# Fitting a helical minibinder to a Bacillaceae phosphatase domain

A surface that mixes aromatic and aliphatic side chains with amides and carboxylates poses a chemical problem. Covering its nonpolar groups is generally favorable, but covering their polar neighbors strips away water that a binder may have to replace with hydrogen bonds. This mostly helical site belongs to a phosphotyrosine protein phosphatase I domain-containing protein from Bacillaceae. All structures and binding effects here are computed by a model rather than measured.

Target sequence: MNKTVYFLSSSQQRSLMAEAWAEKLDVSDWSFKSAGWVADGRAEFSVLAMKELCIDISSFPLSRIEMKELGDASVIVAIQDREYDDKIELPSELEEKVIYWNLPNPRKRAATLIEEWVHYQEICDEIAMKVKDLEHLLPQLH

Starting minibinder, 74 residues: LSELLKNPEGAIASFEKTLAAAGKETQSWKLFEAAVEEIRNSDDLEEIDSLLIQIEKASKATAAFHKRVQAFKQ

Co-folded model of the target and the binder:
Amino acid sequence: MNKTVYFLSSSQQRSLMAEAWAEKLDVSDWSFKSAGWVADGRAEFSVLAMKELCIDISSFPLSRIEMKELGDASVIVAIQDREYDDKIELPSELEEKVIYWNLPNPRKRAATLIEEWVHYQEICDEIAMKVKDLEHLLPQLH
Amino acid sequence: LSELLKNPEGAIASFEKTLAAAGKETQSWKLFEAAVEEIRNSDDLEEIDSLLIQIEKASKATAAFHKRVQAFKQ
């Protein structure tokens, strides 16, 4: 009887980070998955940032959103940059289980390579903190 | 222009200490080395200032490494 948290982000880069951090949580009745809706492939800076923290996401599968899996999920976490991402369009019947995280999209906010790398470092840290906050929320859900 | 231009080599030395402590195999270190080479080969103050500011941001982000790890240990 595993409940699922489903992380979503545009190209599945921020949501992959969230899935990988979430697998380190001590929550025995929960499973974690991620998906995206833009087929951009794996971002090198996402992999490098997580690798510097000793977490290997290079082999995590890239997945498209499937409505059956979203319907079966207990919680949907939609990760969006409110200013620069197109909003995710989810069926209205799912909204009761959606949590929105307004988190920057590193590729859309940087003018230089160094700035882009800094944004990936920062988003990696910010996602870790938000995932840790979930650890306290998940036991309270039915 | 930033205050970093008053002593560019002093600023570089400070950032070097922070970034080397995180490890010289990191992406931050590789980008730092490339930026320092550009600074030392440039006579364009705006380019030097921009690179110094960017390295400063990278140094601060890298110094947060323990914060990421410690958040999950607590």
């Amino acid at each position: 009887m595993n409940k699922t948290v489903y992380f979503l982000s545009s190209s599945q880069q921020r949501s992959l980070m969230a899935e990988a951090w979430a697998e380190k949580l001590d929550v025995s009745d929960w499973s974690f998955k991620s998906a995206g809706w833009v087929a951009d492939g794996r971002a090198e800076f996402s992999v490098l940032a997580m690798k510097e923290l000793c977490i290997d996401i290079s082999s995590f599968p890239l997945s498209r959103i499937e409505m059956k899996e979203l319907g079966d999920a207990s919680v949907i976490v939609a990760i969006q940059d409110r200013e620069y991402d197109d909003k995710i369009e989810l069926p209205s019947e799912l909204e009761e289980k959606v949590i929105y995280w307004n988190l920057p999209n590193p590729r859309k906010r940087a003018a230089t390579l160094i700035e882009e790398w800094v944004h990936y470092q920062e988003i990696c840290d910010e996602i870790a903190m938000k995932v840790k906050d979930l650890e306290h929320l998940l036991p309270q859900l039915h | 222009l930033s205050e970093l231009l008053k002593n560019p080599e002093g600023a570089i030395a400070s950032f070097e200490k922070t970034l080397a402590a995180a490890g010289k195999e990191t992406q931050s270190w590789k980008l730092f080395e490339a930026a320092v080479e550009e600074i030392r080969n440039s006579d364009d103050l705006e380019e030097i200032d921009s690179l110094l500011i960017q390295i400063e941001k990278a140094s601060k982000a890298t110094a947060a490494f323990h914060k990421r790890v410690q958040a999950f240990k607590q």

The binder meets the target mainly through its second and third helices. On helix 2, Q27, S28 and L31 gather around target W117. Helix 3 stretches from Q54, beside target T112 and I114, to F72, beside target W21. Each design makes one replacement in the running best, which is initially the starting sequence.

(1) A58L is predicted to be beneficial. The alanine, on helix 3, only grazes target I114, V118 and Q121, whereas leucine settles against I114 and V118. Its longer hydrocarbon side chain probably fills space over this nonpolar patch. Although binder A71 loses contact with target M129, this design becomes the running best.

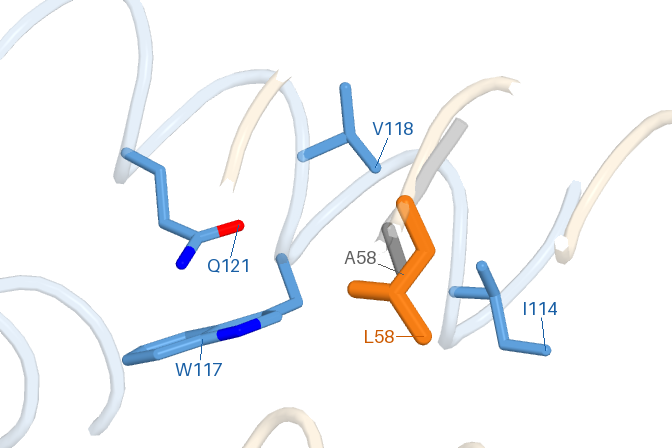
A58L beside target I114, W117, V118 and Q121, with the old side chain gray, the new one orange and target residues blue. In every panel, a dashed line is a polar contact in that particular model; only those that persist from model to model count as bonds in the text.

(2) With R68L, the modelled interface improves. Arginine at this helix 3 position lies against target D125 and M129 and forms a salt bridge with D125. Leucine gives up the bridge but touches target W21, L53, C124, D125 and A128. Covering this largely nonpolar surface appears to be worth more than the charge pair. The running best now carries A58L/R68L.

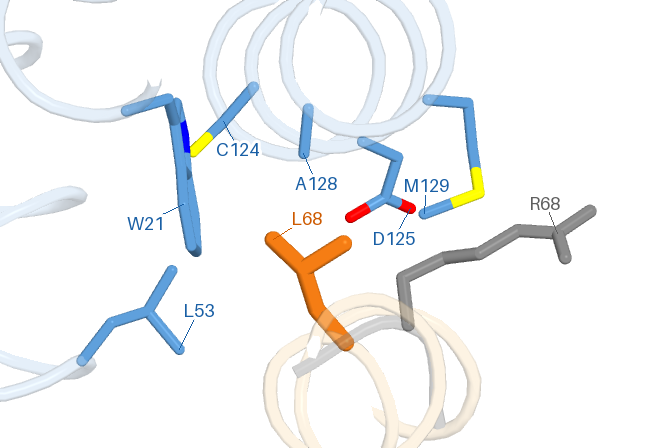
R68L among target W21, L53, C124, D125, A128 and M129.

(3) A64N is predicted to be neutral. Like alanine, asparagine on helix 3 only brushes target D125, so its amide seems to find no useful partner. The running best keeps alanine.

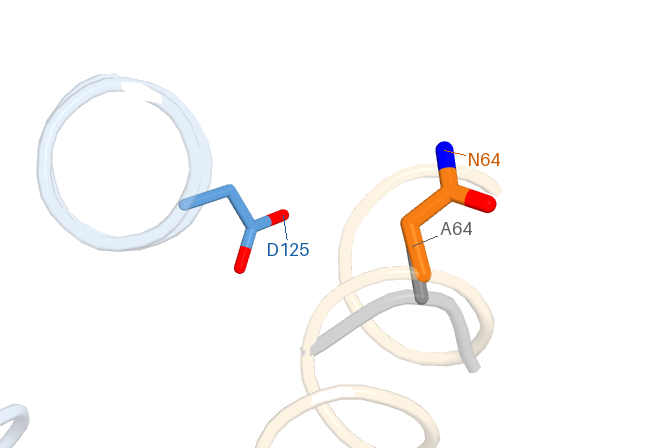
A64N near target D125.

(4) Q27P leaves the design about as likely to bind, by the model. Glutamine rests against target F45 and W117 and makes a backbone hydrogen bond to target E52. Proline keeps W117, trades F45 for L48 and loses the bond. Its ring may be tolerated because it sits at the start of helix 2, where proline is least disruptive. It is not carried forward.

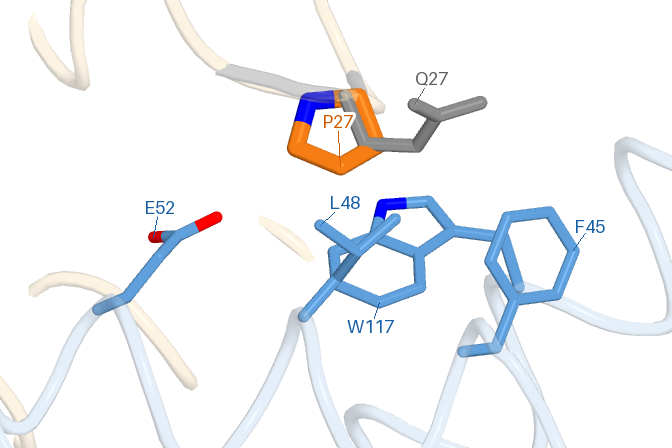
Q27P with target F45, L48, E52 and W117.

(5) Q27T is expected neither to help nor to hurt. Threonine still reaches target F45 and W117 but lacks the backbone hydrogen bond to E52. That bond may be dispensable, or its loss may be offset by new contacts, also seen with proline, of binder F65 with target E52 and binder F72 with target L53. Glutamine stays.

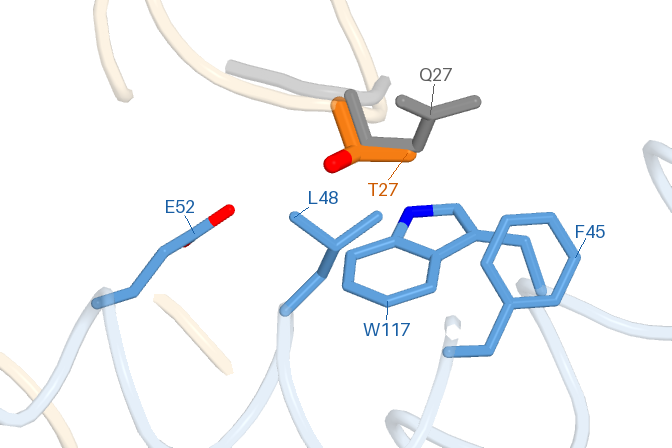
Q27T beside target F45, L48, E52 and W117.

(6) With A71L, the modelled interface is about as good as before. Neither side chain holds a steady contact with the target from this spot late in helix 3, so the added hydrocarbon apparently has nothing to cover. The running best is unchanged.

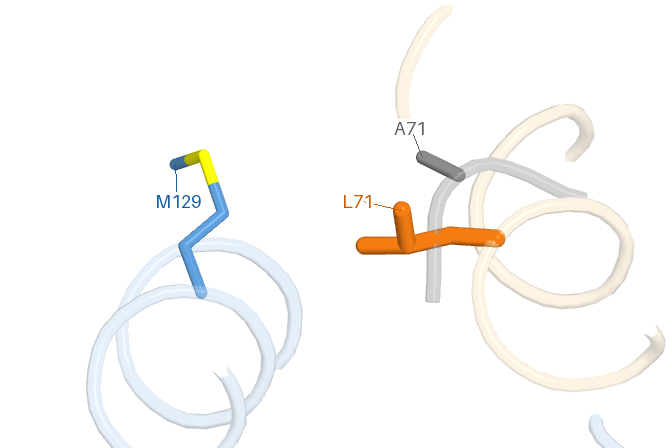
A71L and target M129.

(7) F65H comes out neutral in the prediction. Phenylalanine on helix 3 nestles among target A49, L53, Q121 and C124. Histidine keeps these neighbors and adds hydrogen bonds to target D125 and the backbone of A49. However, binder S28 loses its bond to target Q121, and binder L68 leaves target C124. Gains and losses plausibly cancel, and phenylalanine is retained.

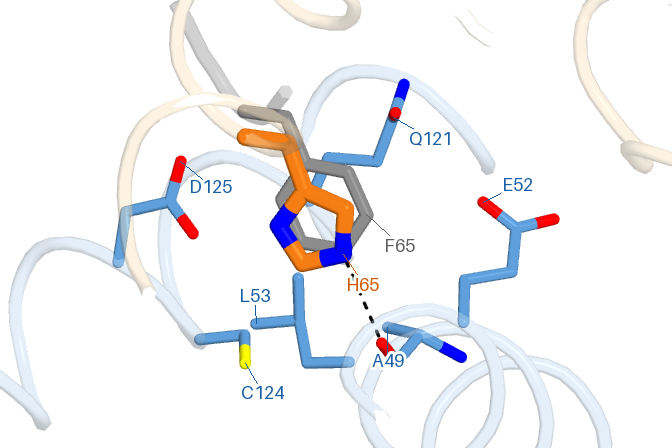
F65H among target A49, E52, L53, Q121, C124 and D125.

(8) A64H makes little difference to predicted binding. Histidine leans on target D125 and hydrogen-bonds to it, where alanine hardly reaches. A bond at the edge of an interface may gain little over bonds to water, which would fit the similar result with asparagine. Alanine remains.

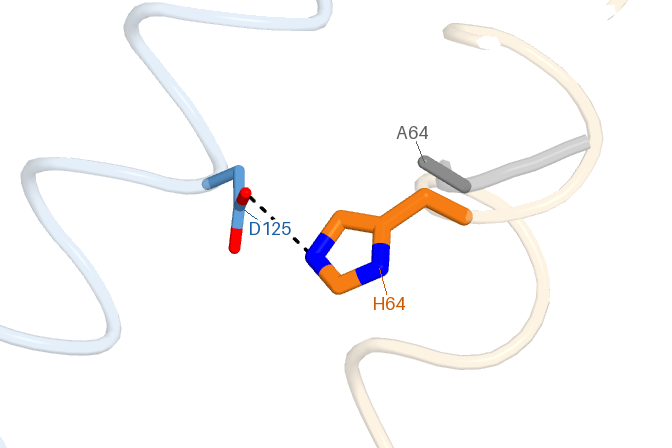
A64H next to target D125.

(9) L31K is predicted to be neutral. Lysine on helix 2 meets the same target residues as leucine: L113, I114 and W117. Its methylene groups can presumably cover them while the charged tip stays in water. The running best keeps leucine.

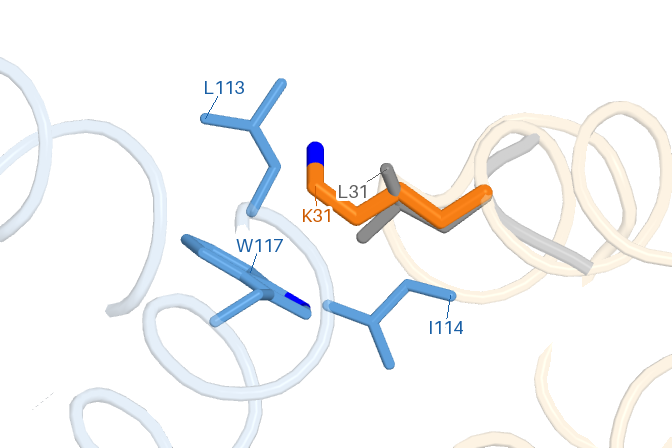
L31K with target L113, I114 and W117.

(10) Q27I is expected to hurt. Isoleucine preserves the contact with target W117 and the backbone hydrogen bond to E52, while exchanging target F45 for L48. Proline makes the same exchange without penalty, and threonine is also branched at its beta carbon, so neither contacts nor branching explain the result. The replacement is dropped.

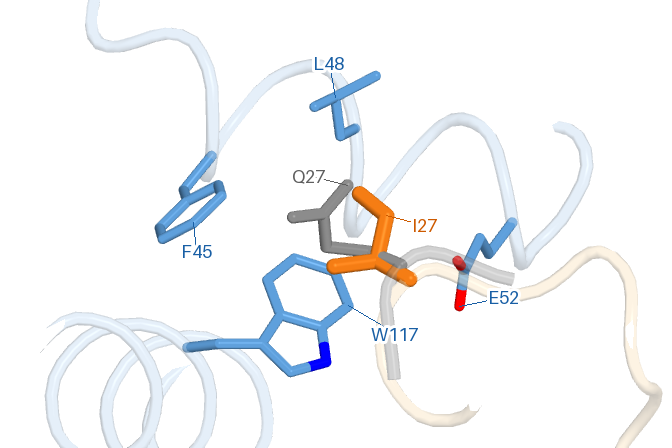
Q27I near target F45, L48, E52 and W117.

(11) With S28L, the modelled interface deteriorates sharply. Serine on helix 2 hydrogen-bonds to target W117 and Q121, whereas leucine makes neither bond and only skims Q121. Binder Q27 also loses target F45, and binder A61 loses target V118. The position seems to need a small polar group, and a bulky hydrocarbon may disturb the surrounding fit. Serine stays.

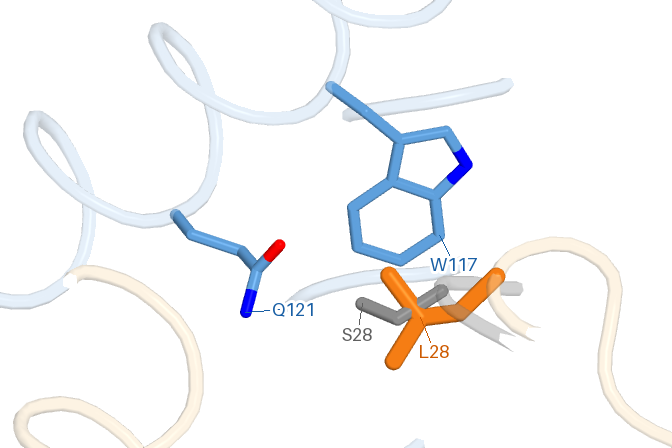
S28L beside target W117 and Q121.

(12) L58H makes the design far less likely to bind, by the model. Leucine covers target I114 and V118, but histidine holds only I114, and binder L31, Q54 and L68 also lose contacts. A flat, polar ring is probably a poor match for this aliphatic patch. Leucine is kept.

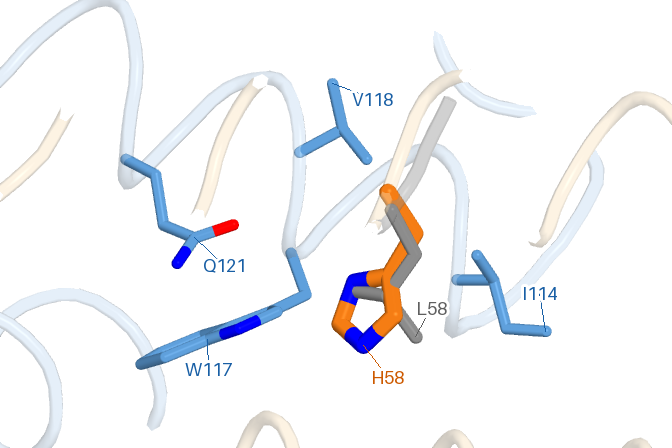
L58H with target I114, W117, V118 and Q121.

(13) L31M has no appreciable effect on predicted binding. Methionine retains leucine's contacts with target L113, I114 and W117 and extends to target F45, which binder Q27 relinquishes. Together with lysine, it suggests that various side chains with a long nonpolar stretch can serve here. The running best stands.

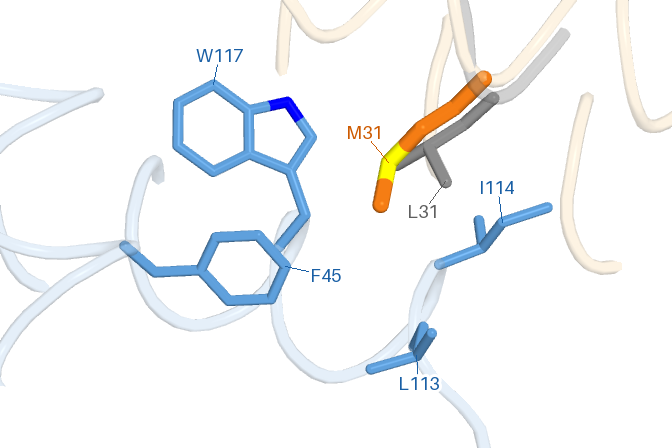
L31M among target F45, L113, I114 and W117.

(14) L58K is predicted to be strongly deleterious. The model cannot place this binder reliably, so there are no new contacts to interpret. One reasonable inference, consistent with histidine, is that the patch formed by target I114 and V118 accommodates polar or charged groups badly. Leucine remains.

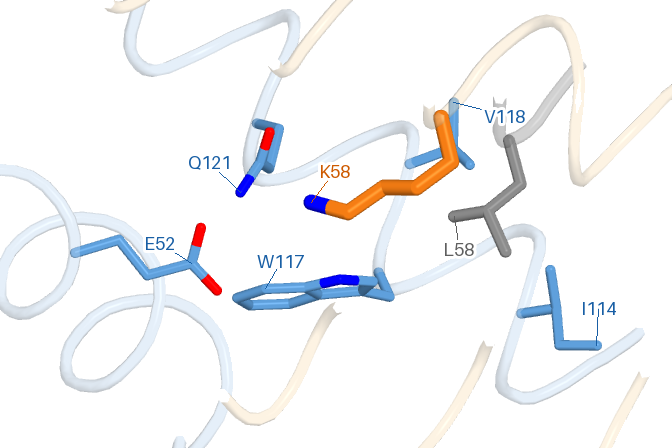
L58K shown with target E52, I114, W117, V118 and Q121.

(15) Q54Y is expected to leave binding much the same. Glutamine on helix 3 touches target I114 and the loop residue T112, and hydrogen-bonds to the latter. Tyrosine touches both without the bond, its broad ring perhaps making up the difference. It is not adopted.

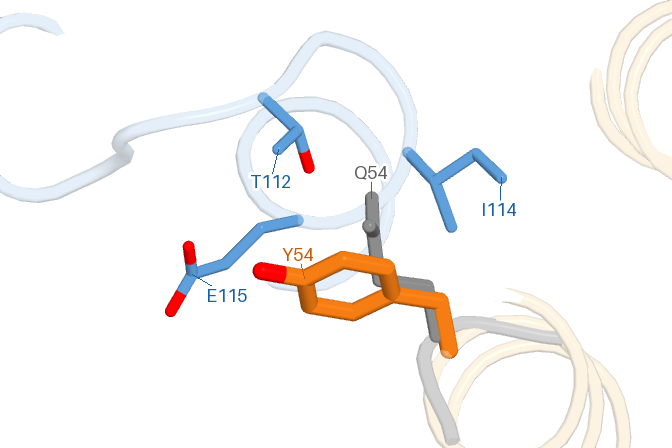
Q54Y near target T112, I114 and E115.

(16) With L58V, the modelled interface holds steady. Valine, like leucine, sits against target I114 and V118. Across the variants here, the apparent requirement is a nonpolar side chain that reaches farther than alanine. The running best retains leucine.

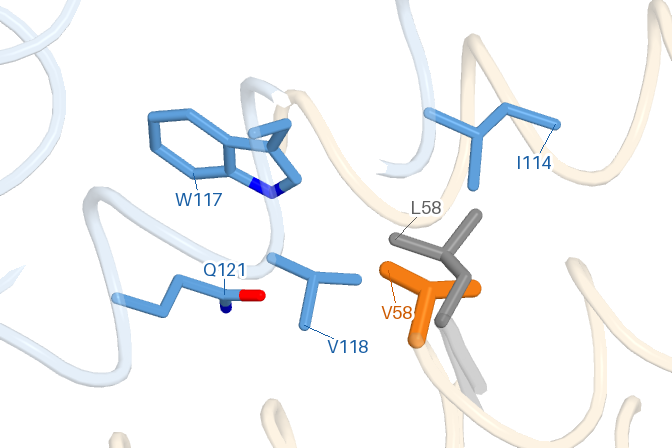
L58V beside target I114, W117, V118 and Q121.

The best design overall is A58L/R68L. By the model, it is far more likely to bind than the starting sequence, and its interface is predicted with confidence.

Final sequence: LSELLKNPEGAIASFEKTLAAAGKETQSWKLFEAAVEEIRNSDDLEEIDSLLIQIEKLSKATAAFHKLVQAFKQ

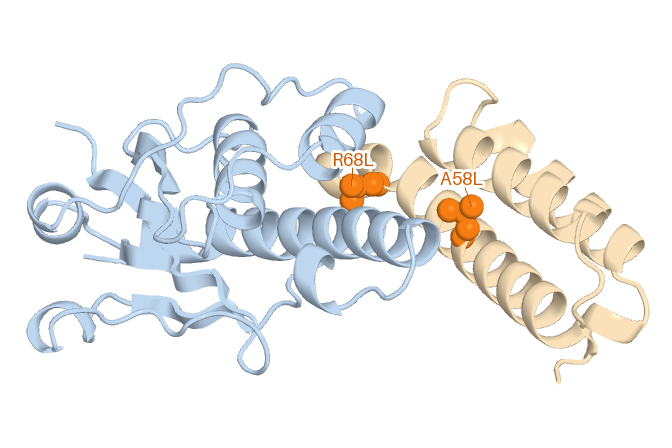
The whole final complex, with the target pale blue, the binder pale orange and the A58L/R68L side chains as orange spheres.

The predictions favor a binder that covers this target's nonpolar patches while preserving the hydrogen bonds between them. Binder position 58 suits leucine or valine against target I114 and V118, and position 68 suits leucine against target W21, L53, C124 and A128. Position 28 favors a small serine bonded to target W117 and Q121. Binder T62, also bonded to Q121, and F72, against target W21, belong to the modelled interface too, although neither is varied.

There is more freedom at binder position 31 (leucine, methionine or lysine), 54 (glutamine or tyrosine), 65 (phenylalanine or histidine) and 27 (glutamine, proline or threonine), while the larger side chains tried at 64 and 71 bring no predicted gain. The predictions argue against isoleucine at 27 and, most strongly, against leucine at 28 and histidine or lysine at 58.